# Nanobody design against a glyoxalase-like domain

The target is a glyoxalase/fosfomycin resistance/dioxygenase domain-containing protein from Gammaproteobacteria, and the sequence shown may be one domain of it.

Target sequence: MSDWEAVPVLAALDLNELVDFYTNKLGFHCDNIVPNEYAIISRGEAEIHFWACNDQYIAEHTSCYIFVKEIQSVFQELQAQTEVSPLTETSWGMLEFHLIDPSGNLLKFGQPV

Starting nanobody (VHH): QVQLVESGGALVQPGGSLRLSCAASGFTFSFSNMRWYRQAPGKEREWVAGITSYRGTRSYEDSVKGRFTISRDDARNTVYLQMNSLKPEDTAVYYCAKRDLEDDSLSAYYWGQGTQVTVSS

The two are predicted to dock like this:
Amino acid sequence: MSDWEAVPVLAALDLNELVDFYTNKLGFHCDNIVPNEYAIISRGEAEIHFWACNDQYIAEHTSCYIFVKEIQSVFQELQAQTEVSPLTETSWGMLEFHLIDPSGNLLKFGQPV
Amino acid sequence: QVQLVESGGALVQPGGSLRLSCAASGFTFSFSNMRWYRQAPGKEREWVAGITSYRGTRSYEDSVKGRFTISRDDARNTVYLQMNSLKPEDTAVYYCAKRDLEDDSLSAYYWGQGTQVTVSS
Repeated sequence: MSDWEAVPVLAALDLNELVDFYTNKLGFHCDNIVPNEYAIISRGEAEIHFWACNDQYIAEHTSCYIFVKEIQSVFQELQAQTEVSPLTETSWGMLEFHLIDPSGNLLKFGQPV
Repeated sequence: QVQLVESGGALVQPGGSLRLSCAASGFTFSFSNMRWYRQAPGKEREWVAGITSYRGTRSYEDSVKGRFTISRDDARNTVYLQMNSLKPEDTAVYYCAKRDLEDDSLSAYYWGQGTQVTVSS
């Protein structure tokens, strides 16, 4: 069992708006927030951090990939809350879709076929 | 089909004001973050302002803060850029933009044709 875990740290152009979007639209929980500096959010085993960023370019070039077990259910849930890409099968054997959050981060979701 | 059509560009004197409009169609406007970019002759296209769909949070490039205001009207599928205290360095073609959600490449956008703003020196 590995004792290493990677945690994505995404850019937040407006930390309060971004945390609110993930909690109210994407079903995350806010585990900790330092106003105007940093936040930690989670859903199930997924943990994401946000840092306060003032650079639009950085936010639009930051992404993370979330492995999910029930992607069709996740897709149905999230498409009712925000704009999402179509759920598609990749040539390397994943079902995937993605969304773009209010700061411009690309959030990808995948499940093995 | 996503369409973005900018209007309102004109020739103005320094210190003047303009209001740009961008009419949008072919997507769910109320779910989409919207942005304005500009491109001066011989320069790269640069971000000017953005407005989120979620809470309408507005953001600005430092050189336009306090002078430009972005806004949106979801009922009319339109985003606006109010430009006050215009300077010669604001001379550019102004584009509205939306992230291309069907391309998972970072920084893929739909663009309008642009509208020319010229601030006479």

The site spans helices, strands and loops. It is rich in acidic residues, including Glu17, Asp20, Glu60 and Glu83, with nonpolar surface at Phe21, Ile100 and Pro102. The binder meets it mainly through its three variable loops, CDR1, CDR2 and CDR3. Numbering runs sequentially along each chain and follows no antibody scheme.

All the complexes are computer models, and every outcome is a prediction drawn from them rather than a measurement. Each design is made from, and compared with, the best one so far, called the reference.

## 1. F31A and T52V

With F31A in CDR1 and T52V in CDR2, predicted binding is greatly reduced. In the reference, binder Phe31 rests against target Thr82 and Glu83, while binder Thr52 hydrogen-bonds to target Glu17 and touches Pro102. The edited binder has no reliably modeled position on the target. Losing the aromatic ring, the hydroxyl or both could be responsible.

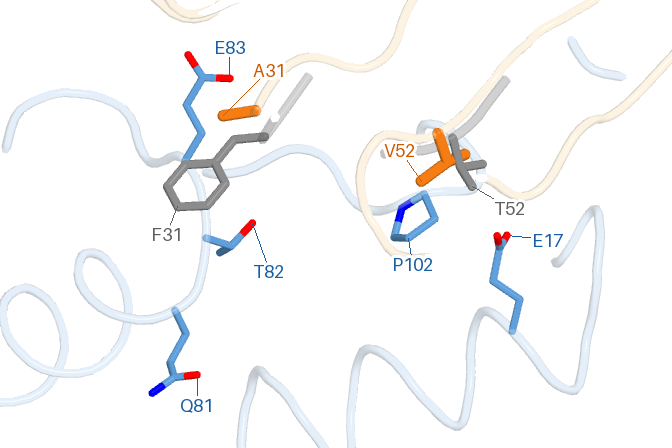
F31A and T52V near target Glu17, Thr82, Glu83 and Pro102, with old side chains gray, new ones orange and target residues blue. Throughout, dashed lines are the polar contacts of just the one model drawn; the text goes by what most predictions agree on, which may be fewer bonds.

## 2. Y54R

The CDR2 edit Y54R ranks far worse. Binder Tyr54 hydrogen-bonds to target Asp20 and lies against Phe21 and Lys25 on the same helix. With arginine, the binder's placement becomes uncertain. Arginine might seem suited to an acidic site, but it probably cannot replace the ring's packing, and it would bring positive charge near target Lys25.

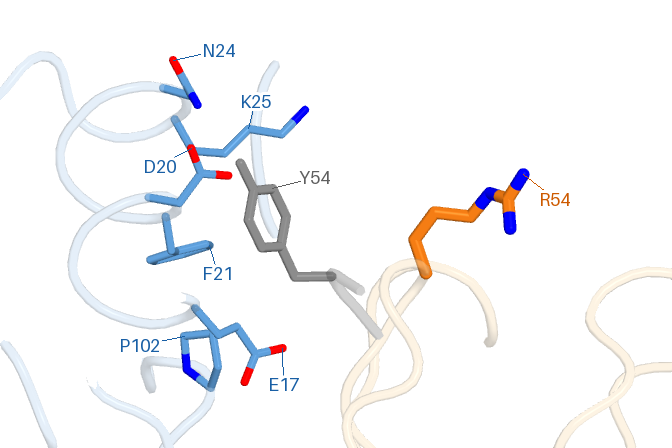
Y54R laid onto the reference pose, beside target Asp20, Phe21 and Lys25.

## 3. S107N

Carrying S107N in CDR3, the design is predicted to bind worse. Binder Ser107 hydrogen-bonds to target His61, whereas the asparagine version yields no trustworthy complex. Asparagine can also form hydrogen bonds, so its greater size or different geometry may be the difficulty.

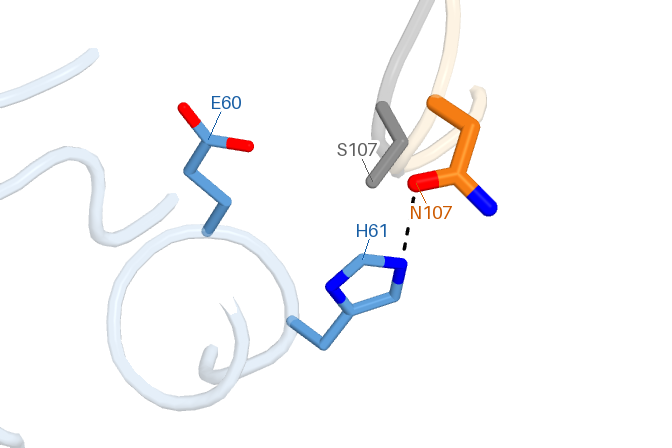
S107N beside target Glu60 and His61.

## 4. S53G

S53G in CDR2 improves predicted binding, and this design becomes the reference. Neither serine nor glycine makes a steady contact with the target here, but binder Asn33 gains packing against target Pro102. The benefit is presumably indirect: glycine permits backbone angles that other residues disfavor, which may help neighboring loops settle.

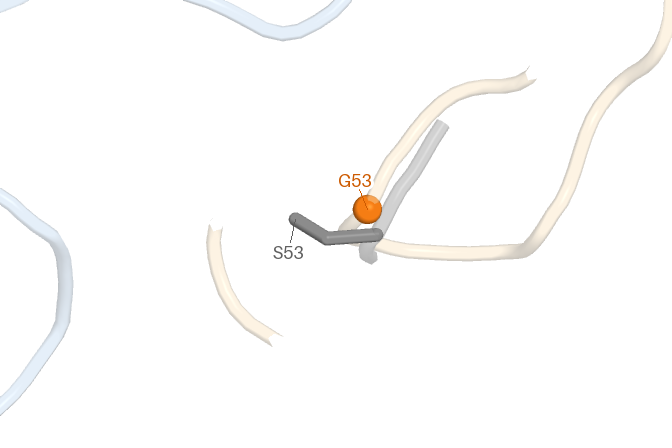
S53G, with no target residue close enough to be drawn.

## 5. R55W

R55W in CDR2 is far inferior by the score. Binder Arg55 forms a salt bridge with target Asp20, hydrogen-bonds through its backbone to target Glu17, and packs against both. With tryptophan, no dependable binding geometry emerges. A bulky, neutral ring is probably a poor substitute for a flexible, positive side chain beside these carboxylates.

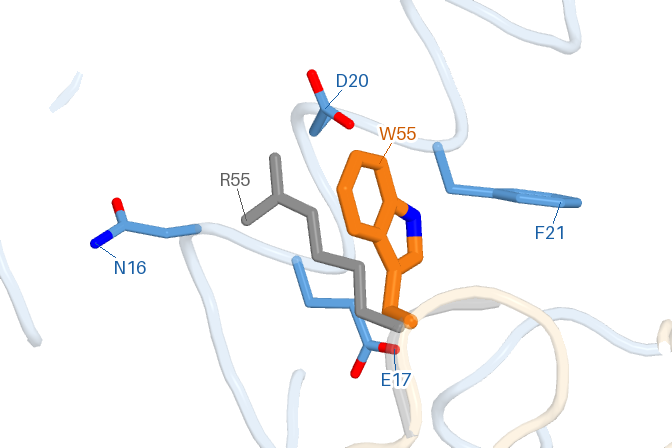
R55W laid onto the reference pose, near target Glu17, Asp20 and Phe21.

## 6. Y109E

Predicted binding is reduced by Y109E in CDR3. Binder Tyr109 hydrogen-bonds to target Glu60, and glutamate replaces that bond with a negative charge close to the same carboxylate. Repulsion is a likely cost, though this design alone cannot separate it from the loss of tyrosine.

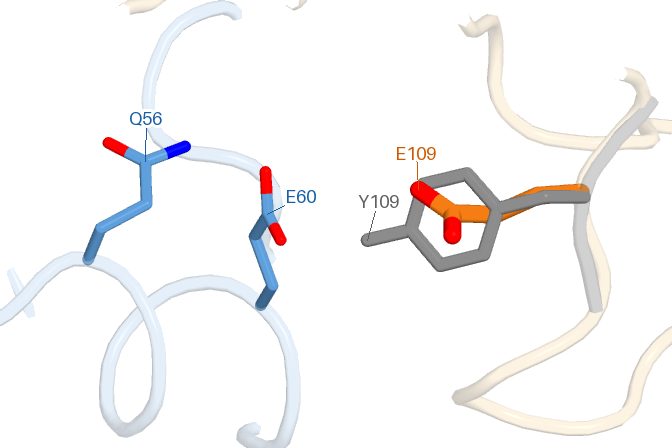
Y109E near target Gln56 and Glu60.

## 7. Y109Q

Y109Q leaves predicted binding essentially unchanged, so the reference keeps tyrosine. Glutamine loses the bond to target Glu60 and finds no steady partner, while binder Ser59 gains a hydrogen bond to target Gln56. That gain may offer some compensation. Still, glutamine resembles an uncharged glutamate, so the comparison suggests that charge is the main problem with Y109E.

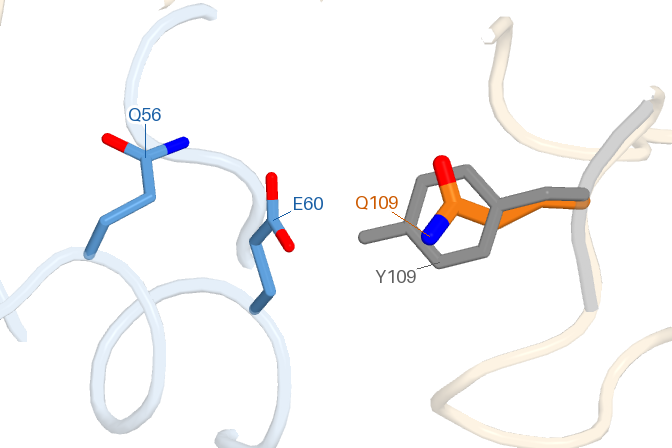
Y109Q near target Gln56 and Glu60.

## 8. Y54V

With Y54V in CDR2, the design is predicted to bind far worse. In the current reference, binder Tyr54 bonds to target Asp20 and contacts target Phe21, Lys25 and Pro102. The valine version cannot be placed with confidence. Nonpolar character alone seems insufficient, as valine has neither the ring's reach nor its hydroxyl.

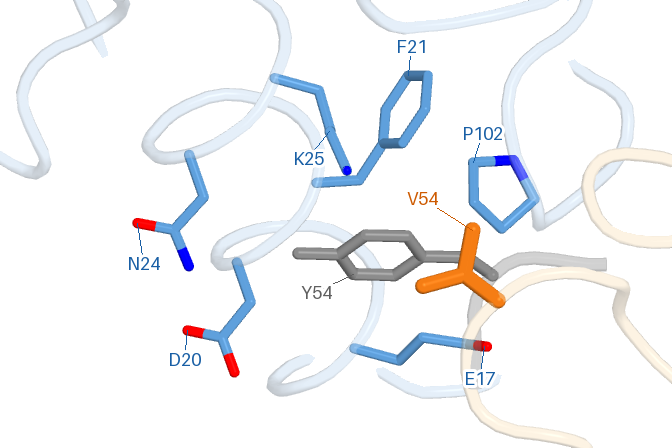
Y54V among target Asp20, Phe21, Lys25 and Pro102.

## 9. R55K and E102S

Together, R55K in CDR2 and E102S in CDR3 rank better, and both enter the reference. Binder Lys55 preserves the salt bridge to target Asp20 and the backbone bond and packing with target Glu17, although it no longer packs against Asp20. Binder position 102 has no steady target contact before or after, and binder Leu101 loses contact with target Ser85.

These contacts do not explain the gain. Removing a negative charge may help near an acidic surface, but neither edit can be credited alone.

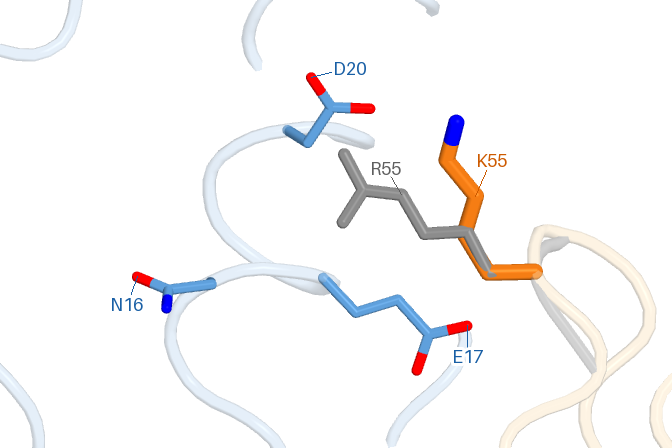
R55K beside target Asn16, Glu17 and Asp20.

## 10. L101D

L101D in CDR3 sharply reduces predicted binding. Binder Leu101 nestles against target Glu83, Val84 and Ile100, and its backbone bonds to target His98. Aspartate keeps that bond and still touches Glu83, now placing like charges together, but loses the other packing. Binder Phe31 also loses contact with target Gln81. Repulsion and lost nonpolar contact probably both contribute.

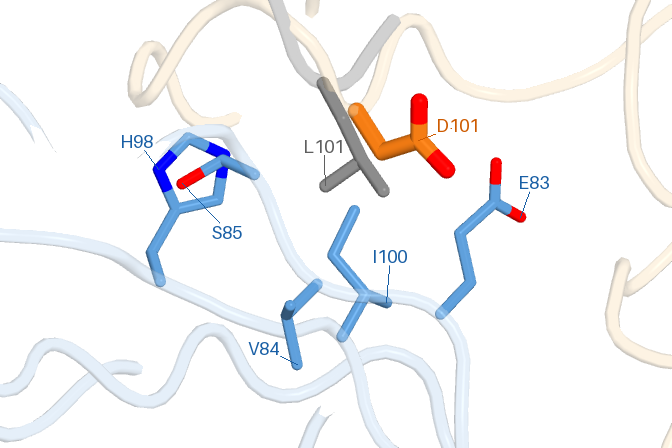
L101D among target Glu83, Val84, His98 and Ile100.

## 11. S107G

The CDR3 edit S107G is superior by the score and is carried forward. By this stage binder Ser107 only grazes target His61, and glycine makes similarly faint contact with target Glu60 and His61. Binder Tyr109, however, gains packing against Glu60. Read alongside S107N, this suggests that a small residue here leaves its neighbors room to approach the target.

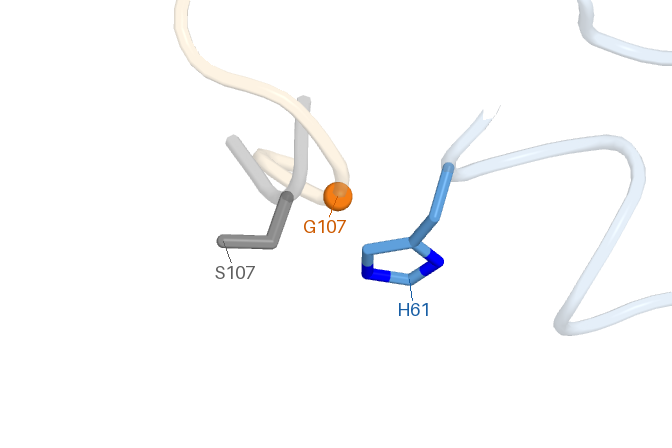
S107G beside target His61.

## 12. R35Y

With R35Y in CDR1, predicted binding is improved, giving a new reference. Binder Arg35 forms a salt bridge with target Glu60, tyrosine offers a hydrogen bond instead, and both pack against it. The contacts alone do not explain the preference. One possibility is that binder Arg99, which pairs with Glu60 in the new complex, makes another positive charge unnecessary.

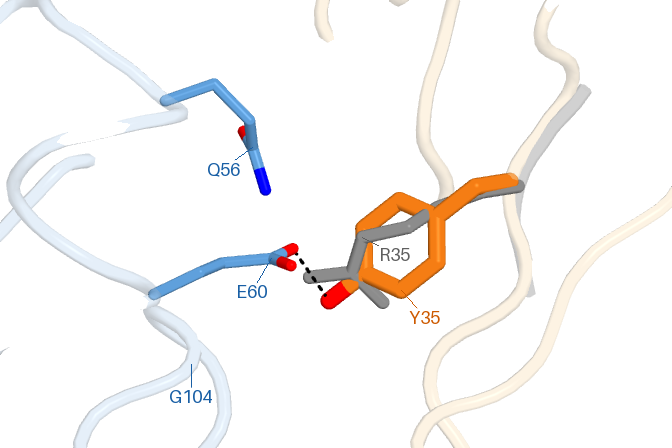
R35Y near target Gln56, Glu60 and Gly104.

## 13. L101Q

L101Q in CDR3 ranks worse. Like leucine, glutamine packs against target Glu83 and Ile100 and keeps the backbone bond to target His98. It even adds hydrogen bonds to the backbone of Glu83 and His98, but binder Arg99 loses its salt bridge with target Glu60. The new bonds may not repay that loss and the cost of taking an amide out of water. As with L101D, a nonpolar side chain appears preferable.

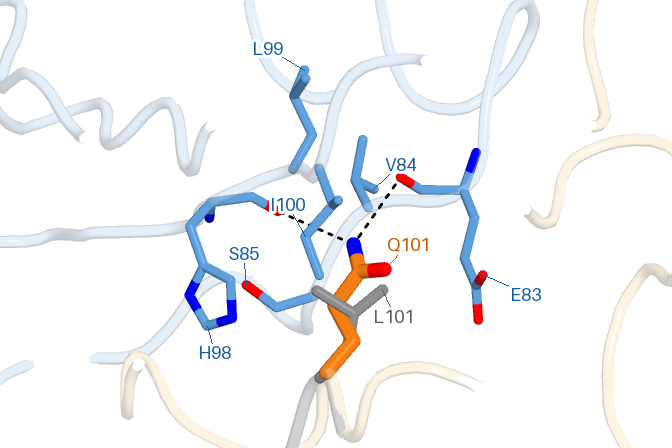
L101Q among target Glu83, His98 and Ile100.

## 14. Y54E

The design with Y54E in CDR2 is inferior by the score. Glutamate trades tyrosine's packing and its bond to target Asp20 for a salt bridge with target Lys25. Binder Thr57 gains contact with target Glu17, but binder Lys55 loses its backbone bond to that residue, and binder Arg99 its salt bridge to target Glu60. The new charge pair may explain why the penalty is milder than with arginine or valine, yet none of them matches tyrosine.

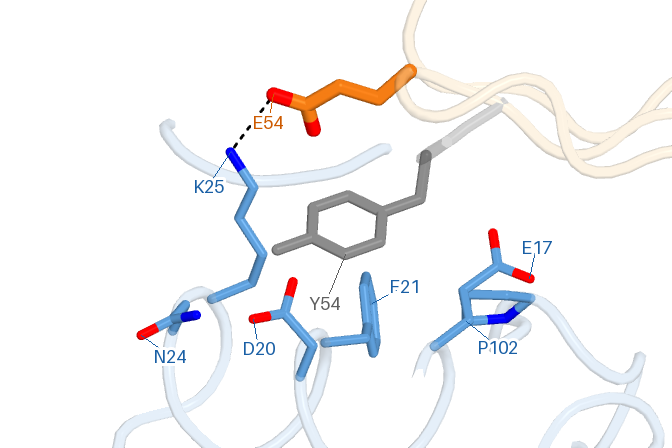
Y54E among target Glu17, Asp20, Phe21 and Lys25.

## 15. R99Q

After R99Q in CDR3, predicted binding is greatly reduced. Binder Arg99 forms a salt bridge with target Glu60, bonds to the backbone of target Gly104, and lies against target Glu60 and Ile100. Glutamine retains only the Ile100 contact, and binder Tyr35 also loses its bond to Glu60. New packing by binder Tyr35 on target Gln56 and binder Leu101 on target Ser85 does not make up the difference. Arginine's length and charge probably let it link these parts of the site.

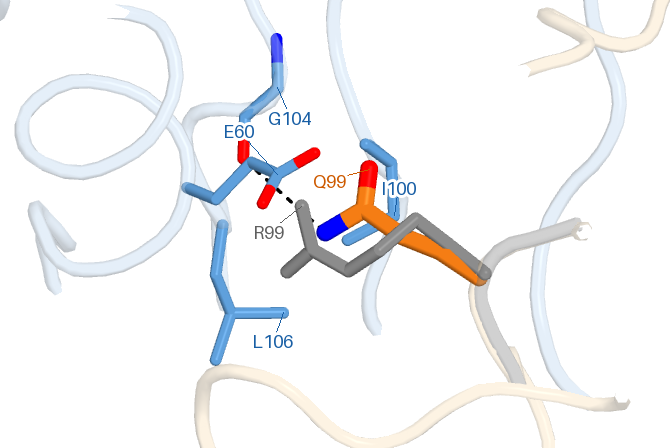
R99Q near target Glu60, Ile100, Gly104 and Leu106.

## 16. G107Y and Y109N

Combining G107Y and Y109N in CDR3 gives a design that ranks far worse. Binder Tyr107 packs against target His61, which glycine only brushes, but binder Asn109 gives up the bond and packing with target Glu60. Binder Tyr35 loses its hold on Glu60 too, and binder Arg99 stops packing there. Since Y109Q is tolerated in an earlier reference and S107N is not, bulk at position 107 is a plausible cause, though the edits are not tested separately.

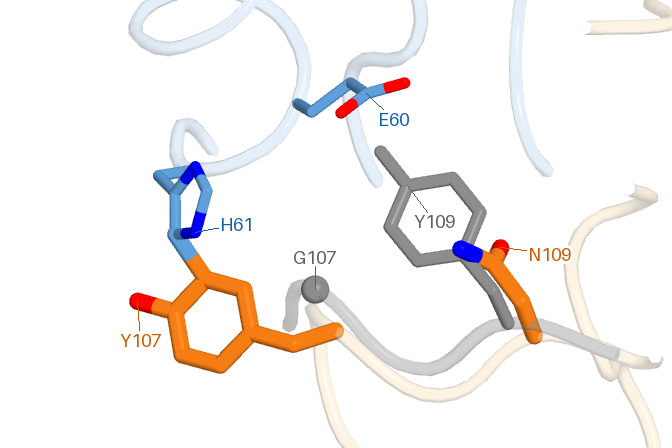
G107Y and Y109N beside target Glu60 and His61.

## 17. S32Y and N33Y

With S32Y and N33Y in CDR1, the nanobody is predicted to bind far worse. Binder Ser32 hydrogen-bonds to target Glu83, and binder Asn33 bonds to the backbone of target Asp101 and Pro102 while resting against the proline. The edited complex is too uncertain for contacts to be assigned. Large rings may not fit where short polar groups approach so closely, but each edit's share is unknown.

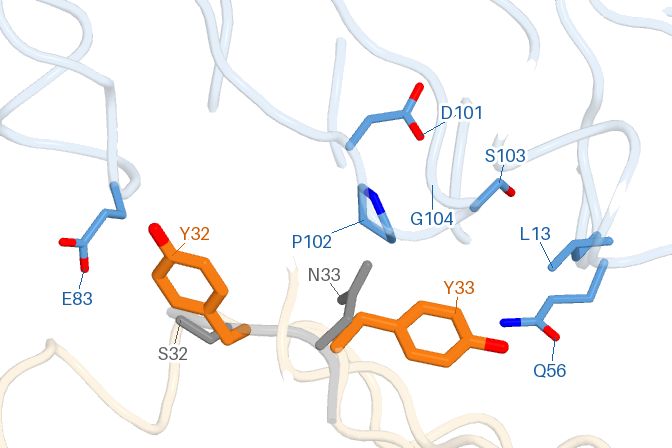
S32Y and N33Y near target Glu83, Asp101 and Pro102.

## The final design

Design 12 is the best overall, carrying R35Y, S53G, R55K, E102S and S107G. It ranks far better than the starting nanobody, and its interface is modeled with confidence.

Final sequence: QVQLVESGGALVQPGGSLRLSCAASGFTFSFSNMYWYRQAPGKEREWVAGITGYKGTRSYEDSVKGRFTISRDDARNTVYLQMNSLKPEDTAVYYCAKRDLSDDSLGAYYWGQGTQVTVSS

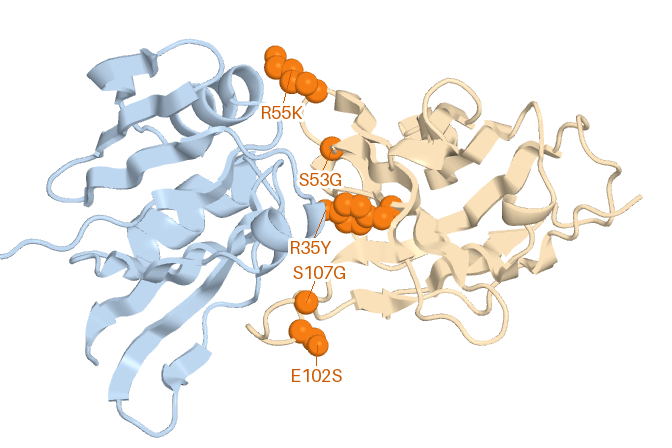
The whole final complex, with the target pale blue, the binder pale orange and side chains that differ from the start as orange spheres.

## What this target wants from a binder

Along the target helix bearing Glu17 and Asp20, the predictions favor tyrosine at binder position 54, for its ring and hydroxyl, and a flexible, positive residue at 55. Around target Glu60 they favor binder Arg99 and Tyr35, with glycine at 107. Binder position 109 accepts tyrosine or glutamine. Against target Glu83 and Ile100, they favor nonpolar leucine at binder position 101.

Binder Phe31, Ser32, Asn33 and Thr52 also look worth preserving, although the evidence comes from paired edits. The modeled salt bridges from binder Lys98 to target Glu83 and from binder Asp104 to target Lys108 remain untested.

The predictions disfavor acidic residues at binder positions 54, 101 and 109, tryptophan at 55, and added bulk at 107. They also give no general reward for positive charge on this acidic site: arginine is favored at binder position 99, yet tyrosine ranks above it at both 35 and 54.